# Swaps on a Helical Binder for Protein YrdA

The target is Protein YrdA, possibly one domain of it.

Target sequence: MIKKYKQYTPIVGKDSYIFPQAVLLGNIEMGENCIVYPNVVIRGEDNKVSIGDNTNIQENSCIHTEIGIDVNIGKNVTIGHNAIVHGCTIADDCIIGMGAIVQNGVVIEKNCIIGAGAIVPQNMIVPEGHIAYGVPAKIIRKLKKEDYEEIKESTEEYQQYRKQLLNE

Starting binder, the first parent sequence: GLSPAEKERQHRARLKERYKIAYKSYLEIGFSPEEAKERAQRMVREARARFDKNMASERVRALALALGLPPNQ

Co-folded model of the target and the binder:
């Protein structure tokens, strides 16, 4: 379901697939070739949610701005099941593990992995090429070759699912 | 909701605090003082650019609505 809020109608790029059970409300700009799974809620009001190309957002995830803080999600991002992304920036080529909570003011730089169930505390910065995990999340290590491959493979896998859904 | 001027003031304050947090975080991760400064400055510049783009888009959209025009014209 795509719904207007005040003057804001969600904008969704070409060849993105949004399941009927997902809710996009208000000030949202989504790029091309995204996929949004059932029971995802994305909500923007006066502050904007921006989502880059090829990003997948999995079941039951919640994406919302904070007063005065936009949400910026880059290209080729995987947002795992039941994640909370609130008032933060996630750059290109990241994986947000299932059940993770990304809090206000967080900046996750490109090529990062947030471990499943992590709580990323307010204003934390996860610098390019790192994995963070835990409650509260800590930077655990730099990514290895296998981790960069995992990020790329996750995007590619969901692109194949998107193509299949569009061809049905 | 906040006025555009209030949004601008709050954003400037957040950028100042963001720089301090970022610089310290980059140092703790192991970057040199020069790299930490450069990375923190870049982060703040990028955040400012995104804010400015969004504020400009809101102004254009508000003007179109006031004139009875479609938002994309």

Structures and binding changes here all come from computational models; none was measured in an experiment.

## Trial 1: Y26H

Y26 sits on the binder's helix 1, where it hydrogen-bonds to target E109 and packs against target E109 and P127. Would Y26H be a gain or a loss for binding to the target?

A predicted gain, and H26 joins the parent sequence. H26 keeps the hydrogen bond to E109 and the packing on P127. Elsewhere, binder R39 and R42 now form salt bridges with target E128, while binder R18 lets go of target G105. The smaller aromatic ring probably still suits this spot because it can both pack and hydrogen-bond.

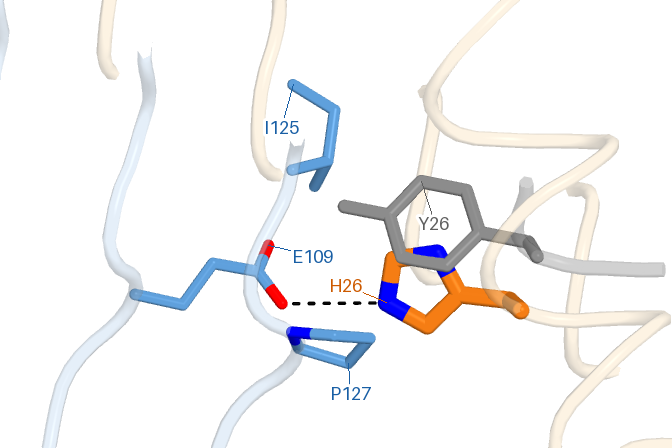
Y26H, with the old side chain in gray, the new one in orange and target residues E109, I125 and P127 in blue. In every panel, a dashed line is a polar contact in that particular model; the text follows the consensus of the predictions, so the two can differ.

## Trial 2: R14K

R14, on helix 1, hydrogen-bonds to the backbone of target G68 and packs on target I69. Evaluate the effect of R14K on the affinity of the binder for the target.

Predicted affinity decreases, so R14 stays. K14 makes the same two contacts, so the site itself doesn't explain the drop. The model does lose some packing from helix 2: binder M43 on target E109, R50 on T89 and N54 on K48. Why a swap at position 14 would cause that is unclear.

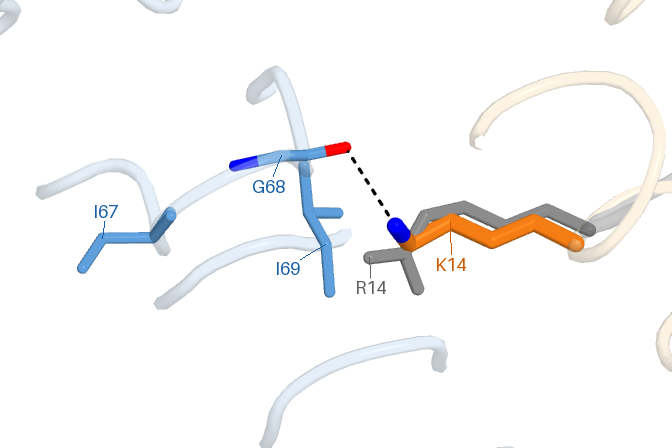
R14K beside target residues I67, G68 and I69.

## Trial 3: I21V + R61K

I21, on helix 1, packs on target I125. R61, on helix 2, packs on target Y8 and hydrogen-bonds to the backbone of target T9. Is I21V + R61K an upgrade over the parent sequence for binding?

No, it's a large predicted downgrade, and neither swap is kept. V21 still packs on I125, but K61 loses both of its partners and only grazes target N27. Binder N54 and S57 also lose hydrogen bonds, to target S50 and K48. The contacts cast more suspicion on R61K, though the trial cannot separate the two swaps.

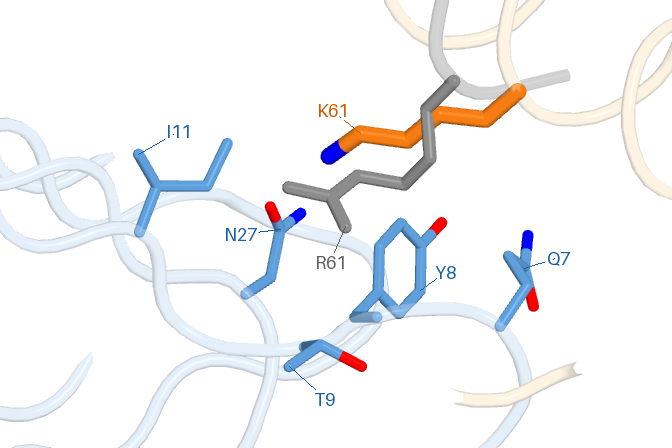
R61K beside target residues Q7, Y8, T9, I11 and N27.

## Trial 4: G1R + I29L + R61K

G1, in the loop at the start of the binder, lies at the edge of target D46. I29, on helix 1, packs on target P127, H130 and I139. R61 has the Y8 and T9 contacts described in the previous trial. Determine whether the G1R + I29L + R61K variant retains, exceeds, or falls short of the binding of the parent sequence.

It is predicted to fall short, and the parent sequence is unchanged. R1 gains a salt bridge with D46, as opposite charges allow, and L29 keeps all three of its contacts. K61 again loses its hold, and the same helix 2 hydrogen bonds disappear. R61K is common to both this trial and the last, but it has not been tested alone.

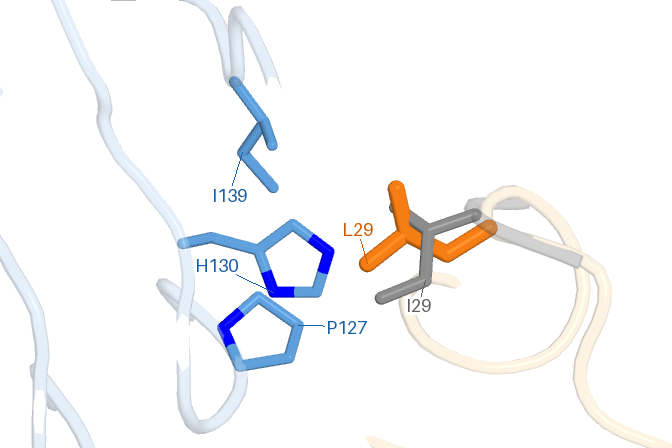
I29L beside target residues P127, H130 and I139.

## Trial 5: S25T + M43I

S25, on helix 1, makes only slight contact with target I125. M43, on helix 2, packs on target V107, E109 and I125. Describe how the S25T + M43I variant binds the target compared with the parent sequence.

It is predicted to bind much more tightly, and both swaps carry forward. T25 now packs on target P127. I43 keeps only E109, but binder A22 reaches I125 and binder L2 reaches target I67. R42 adds a salt bridge with E109, while H26 loses its hydrogen bond there and R39 its salt bridge with E128. The added nonpolar packing may outweigh those losses; which swap matters more is unknown.

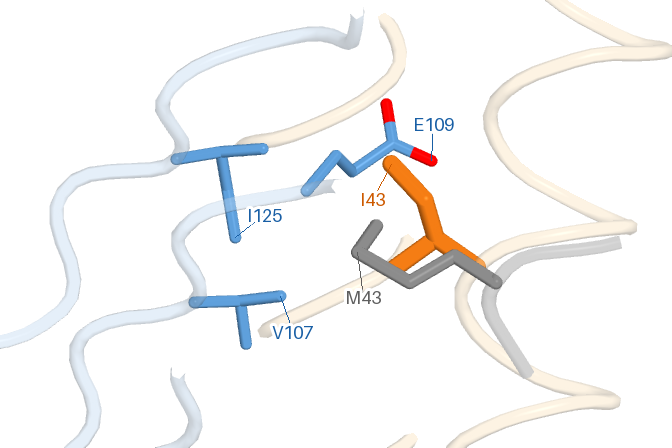
M43I beside target residues V107, E109 and I125.

## Trial 6: E17L + S57E

E17, on helix 1, has no steady target contact. S57, on helix 2, hydrogen-bonds to target K48. Would E17L + S57E be a step backward for this binder?

No, the prediction is more like standing still, and the parent sequence remains as it was. L17 merely brushes target N123. E57 forms a salt bridge with K48 but also sits near target E29, which has the same charge. That attraction and repulsion may partly cancel.

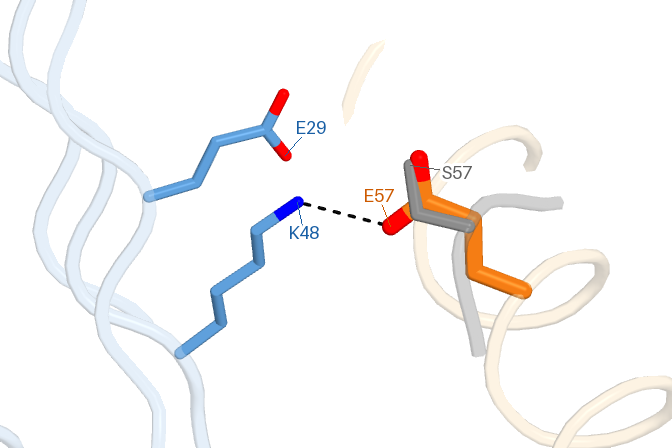
S57E beside target residues E29 and K48.

## Trial 7: R42K + S57P + E58Y

On helix 2, R42 makes salt bridges with target E109 and E128, S57 hydrogen-bonds to target K48, and E58 lies at the margin of target Y8, N27 and D46. Would R42K + S57P + E58Y be a gain or a loss for binding to the target?

A large predicted loss, so all three swaps are dropped. Y58 packs on Y8 and hydrogen-bonds to it, but K42 loses both salt bridges and ends up near target K110, another positive charge. P57 has no steady contact. The lost charge pairing probably hurts, though three swaps at once leave the blame shared.

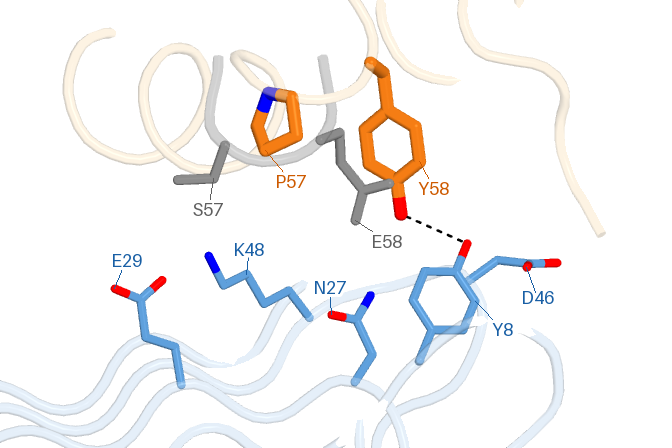
S57P and E58Y beside target residues Y8, N27, E29, D46 and K48.

## Trial 8: Q73N

Q73, the last residue of the binder, lies in a loop and has no steady target contact. Evaluate the effect of Q73N on the affinity of the binder for the target.

No discernible effect on affinity is predicted, and Q73 stays. N73 does pack on target E29, but a single contact at the chain's end appears to add little.

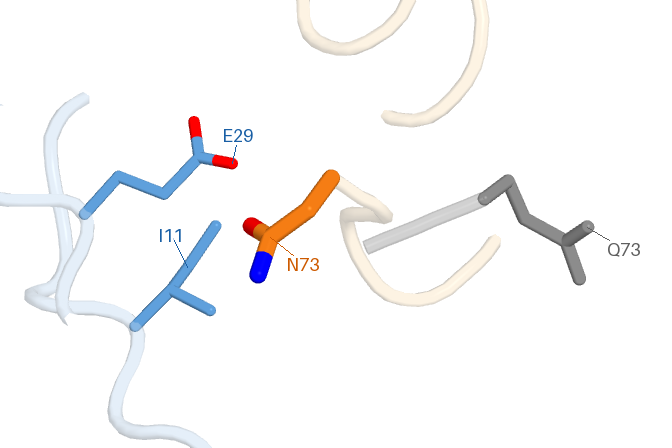
Q73N beside target residues I11 and E29, with the old binder laid onto the new pose.

## Trial 9: R42M

R42, on helix 2, holds target E109 and E128 through salt bridges. Is R42M an upgrade over the parent sequence for binding?

No, it's a predicted downgrade, and R42 stays. M42 has no steady target contact. Binder R39 picks up a salt bridge with E128, yet this does not make up the difference. With only one swap made, the result points to position 42 itself: an uncharged side chain cannot pair with the two glutamates.

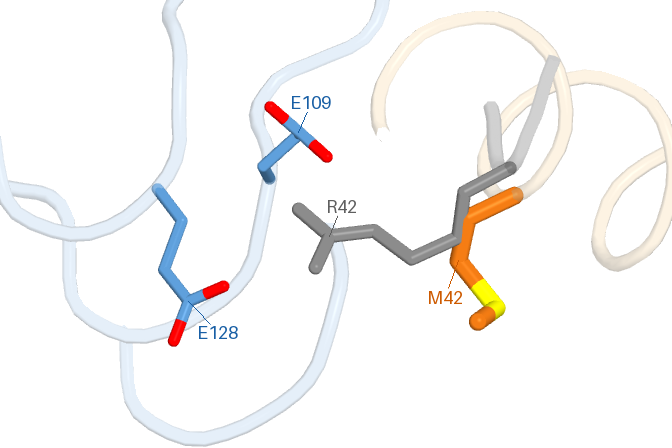
R42M beside target residues E109 and E128.

## Trial 10: R42I + S57G + E58F

The same three helix 2 positions change again: R42 with its two salt bridges, S57 with its hydrogen bond to target K48, and E58 with its marginal contacts. Determine whether the R42I + S57G + E58F variant retains, exceeds, or falls short of the binding of the parent sequence.

It is predicted to fall far short, and nothing is kept. I42 and G57 have no steady contacts, while F58 packs on target D46. Losing the charge at position 42 is a likely contributor, but the other two swaps may also matter.

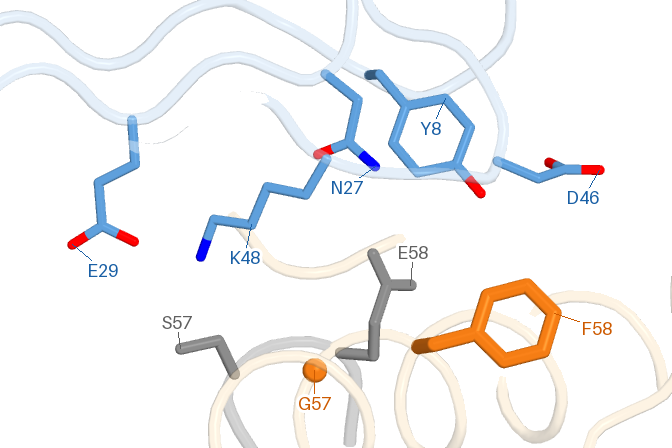
S57G and E58F beside target residues Y8, N27, E29, D46 and K48.

## Trial 11: L2F + R18A + E58Q

L2, in the opening loop, packs on target I67. R18, on helix 1, packs on target V107 and I125. E58, on helix 2, is only marginally in contact. Describe how the L2F + R18A + E58Q variant binds the target compared with the parent sequence.

It is predicted to bind about as well, so the parent sequence stands. F2 still packs on I67, as another nonpolar side chain can. A18 keeps just a trace of contact with I125, and Q58 remains marginal. Any individual effects could be offsetting one another.

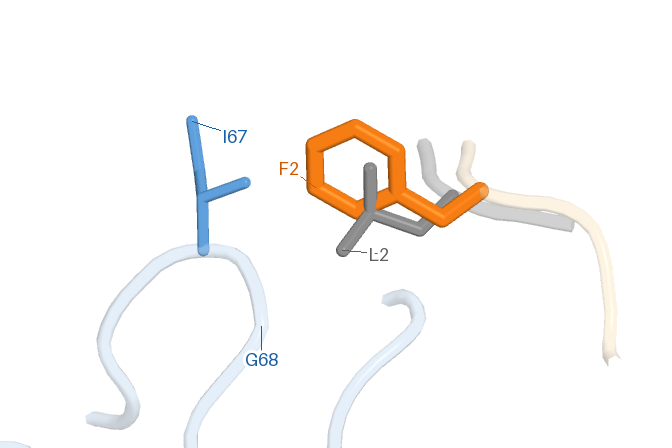
L2F beside target residues I67 and G68.

## Trial 12: I29V + S57E + L65I

I29, on helix 1, packs on target P127, H130 and I139. On helix 2, S57 hydrogen-bonds to target K48 and L65 packs on target Q7. Would I29V + S57E + L65I be a step backward for this binder?

No, a predicted step forward, and all three swaps join the parent sequence. V29 and I65 keep their predecessors' contacts. E57 gains a salt bridge with K48, again close to the like-charged E29. Elsewhere, H26 regains its hydrogen bond to E109 and R39 its salt bridge with E128. The extra charge pairing may help, but no single swap can claim the gain.

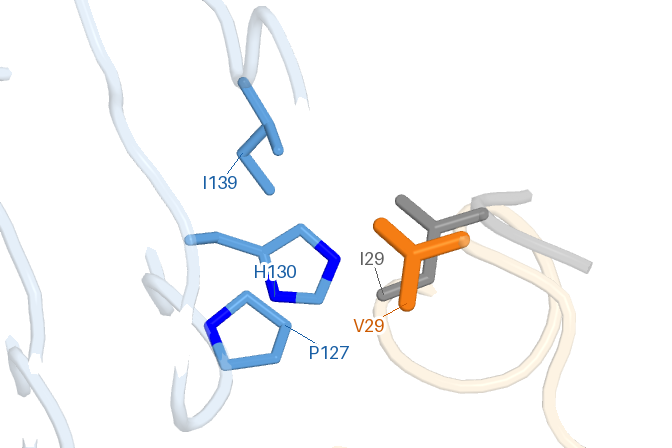
I29V beside target residues P127, H130 and I139.

## Trial 13: G1R + I21T

G1 lies at the edge of target D46, and I21, on helix 1, packs on target I125. Would G1R + I21T be a gain or a loss for binding to the target?

Neither one, by prediction, and the parent sequence is unchanged. R1 makes only slight contact with D46, without a steady salt bridge. T21 still packs on I125, perhaps because its methyl group keeps some nonpolar surface there.

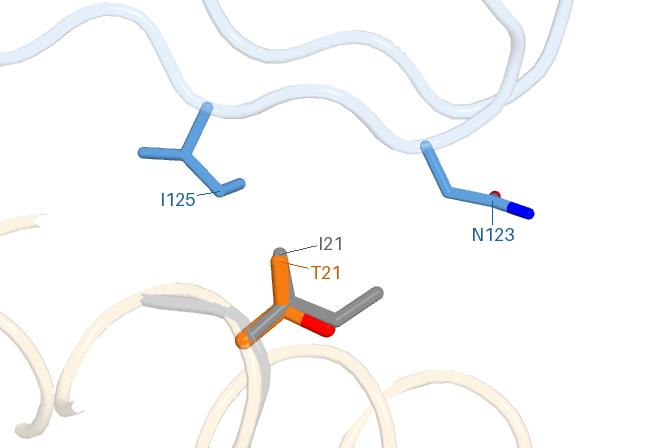
I21T beside target residues N123 and I125.

## Trial 14: A22R

A22, a small residue on helix 1, packs on target I125. Evaluate the effect of A22R on the affinity of the binder for the target.

Predicted affinity decreases sharply, and A22 stays. The model does not settle on a reliable placement for this variant, so its contacts cannot be read. A long, charged side chain is probably a poor replacement for a small one facing a nonpolar isoleucine.

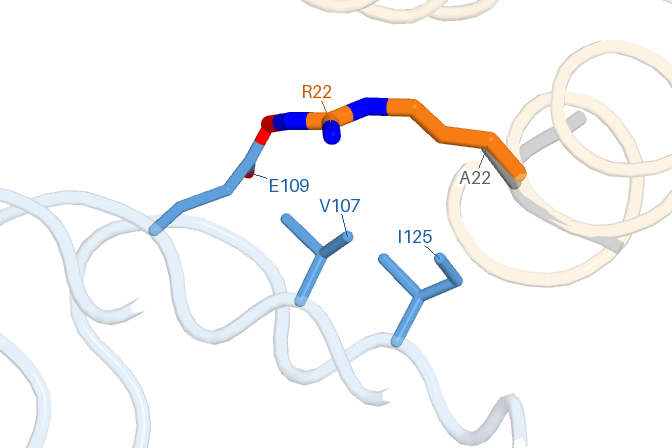
A22R beside target residues V107, E109 and I125.

## Trial 15: R42Y

R42 still makes its salt bridges with target E109 and E128. Is R42Y an upgrade over the parent sequence for binding?

No, it's a large predicted downgrade, and R42 stays. Y42 has no steady target contact, and the whole binder shifts: L2 leaves target I67, and R14 loses both G68 and I69. Tyrosine is bulky and carries no positive charge to pair with the glutamates.

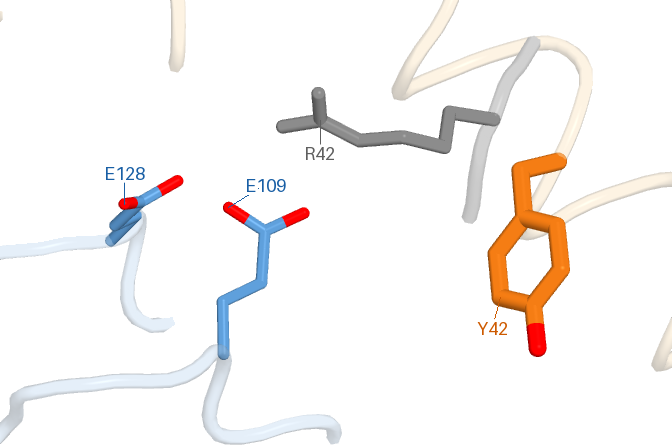
R42Y beside target residues E109 and E128.

## Trial 16: N54H

N54, on helix 2, hydrogen-bonds to target D70. Determine whether the N54H variant retains, exceeds, or falls short of the binding of the parent sequence.

It is predicted to fall short, and N54 stays. H54 only skims target D46, K48 and D70, with no hydrogen bond. Losing that polar contact is the likeliest reason.

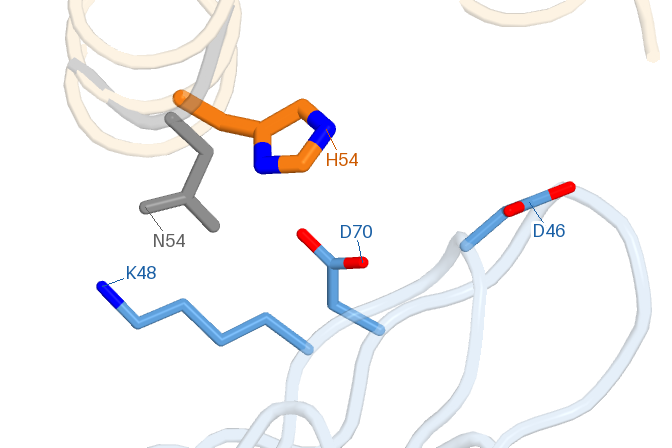
N54H beside target residues D46, K48 and D70.

## The final design

The parent sequence left standing is the one from trial 12. It differs from the start by S25T, Y26H, I29V, M43I, S57E and L65I, and is predicted to bind far better than the start.

Final binder: GLSPAEKERQHRARLKERYKIAYKTHLEVGFSPEEAKERAQRIVREARARFDKNMAEERVRALAIALGLPPNQ

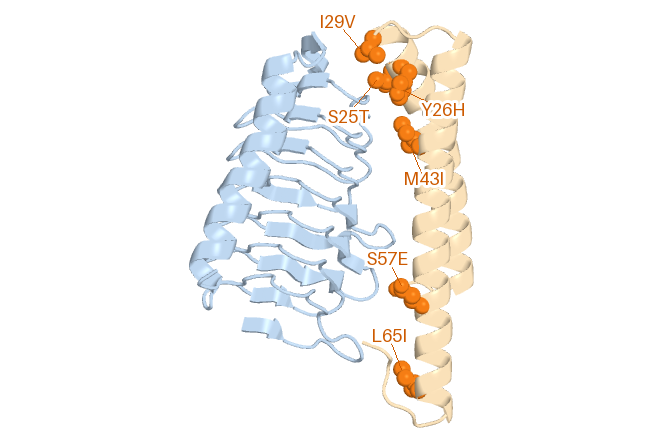
The whole final complex, with the target in pale blue, the binder in pale orange and the side chains that differ from the start as orange spheres.

## What this target wants from a binder

The predictions favor an arginine at position 42, facing target E109 and E128. Every replacement tried there ranked lower, two of them as lone swaps, and even lysine lost the salt bridges, though it was tested only in company.

Along helix 1, they favor modest side chains against the target's nonpolar patch of I125, P127 and I139: alanine at 22, threonine at 25 and valine at 29. Arginine at 22 is the swap to avoid. Position 21 looks more tolerant, since threonine held steady there. Histidine at 26 serves well beside E109 and P127.

On helix 2, asparagine at 54 is favored for its hydrogen bond to D70. Arginine at 61 looks worth keeping near Y8, though lysine there was never tried alone. Glutamate at 57 can pair with K48, but it appeared once in a neutral trial and once in a gain, always with other swaps. Arginine at 14 is also favored over lysine, for reasons the contacts leave open.

Finally, a new contact is not automatically a gain. The one at position 73 changed nothing, and those of the aromatic residues at 58 came in trials that lost heavily. The predictions favor protecting the established charge pairs and nonpolar packing before adding contacts at the edges.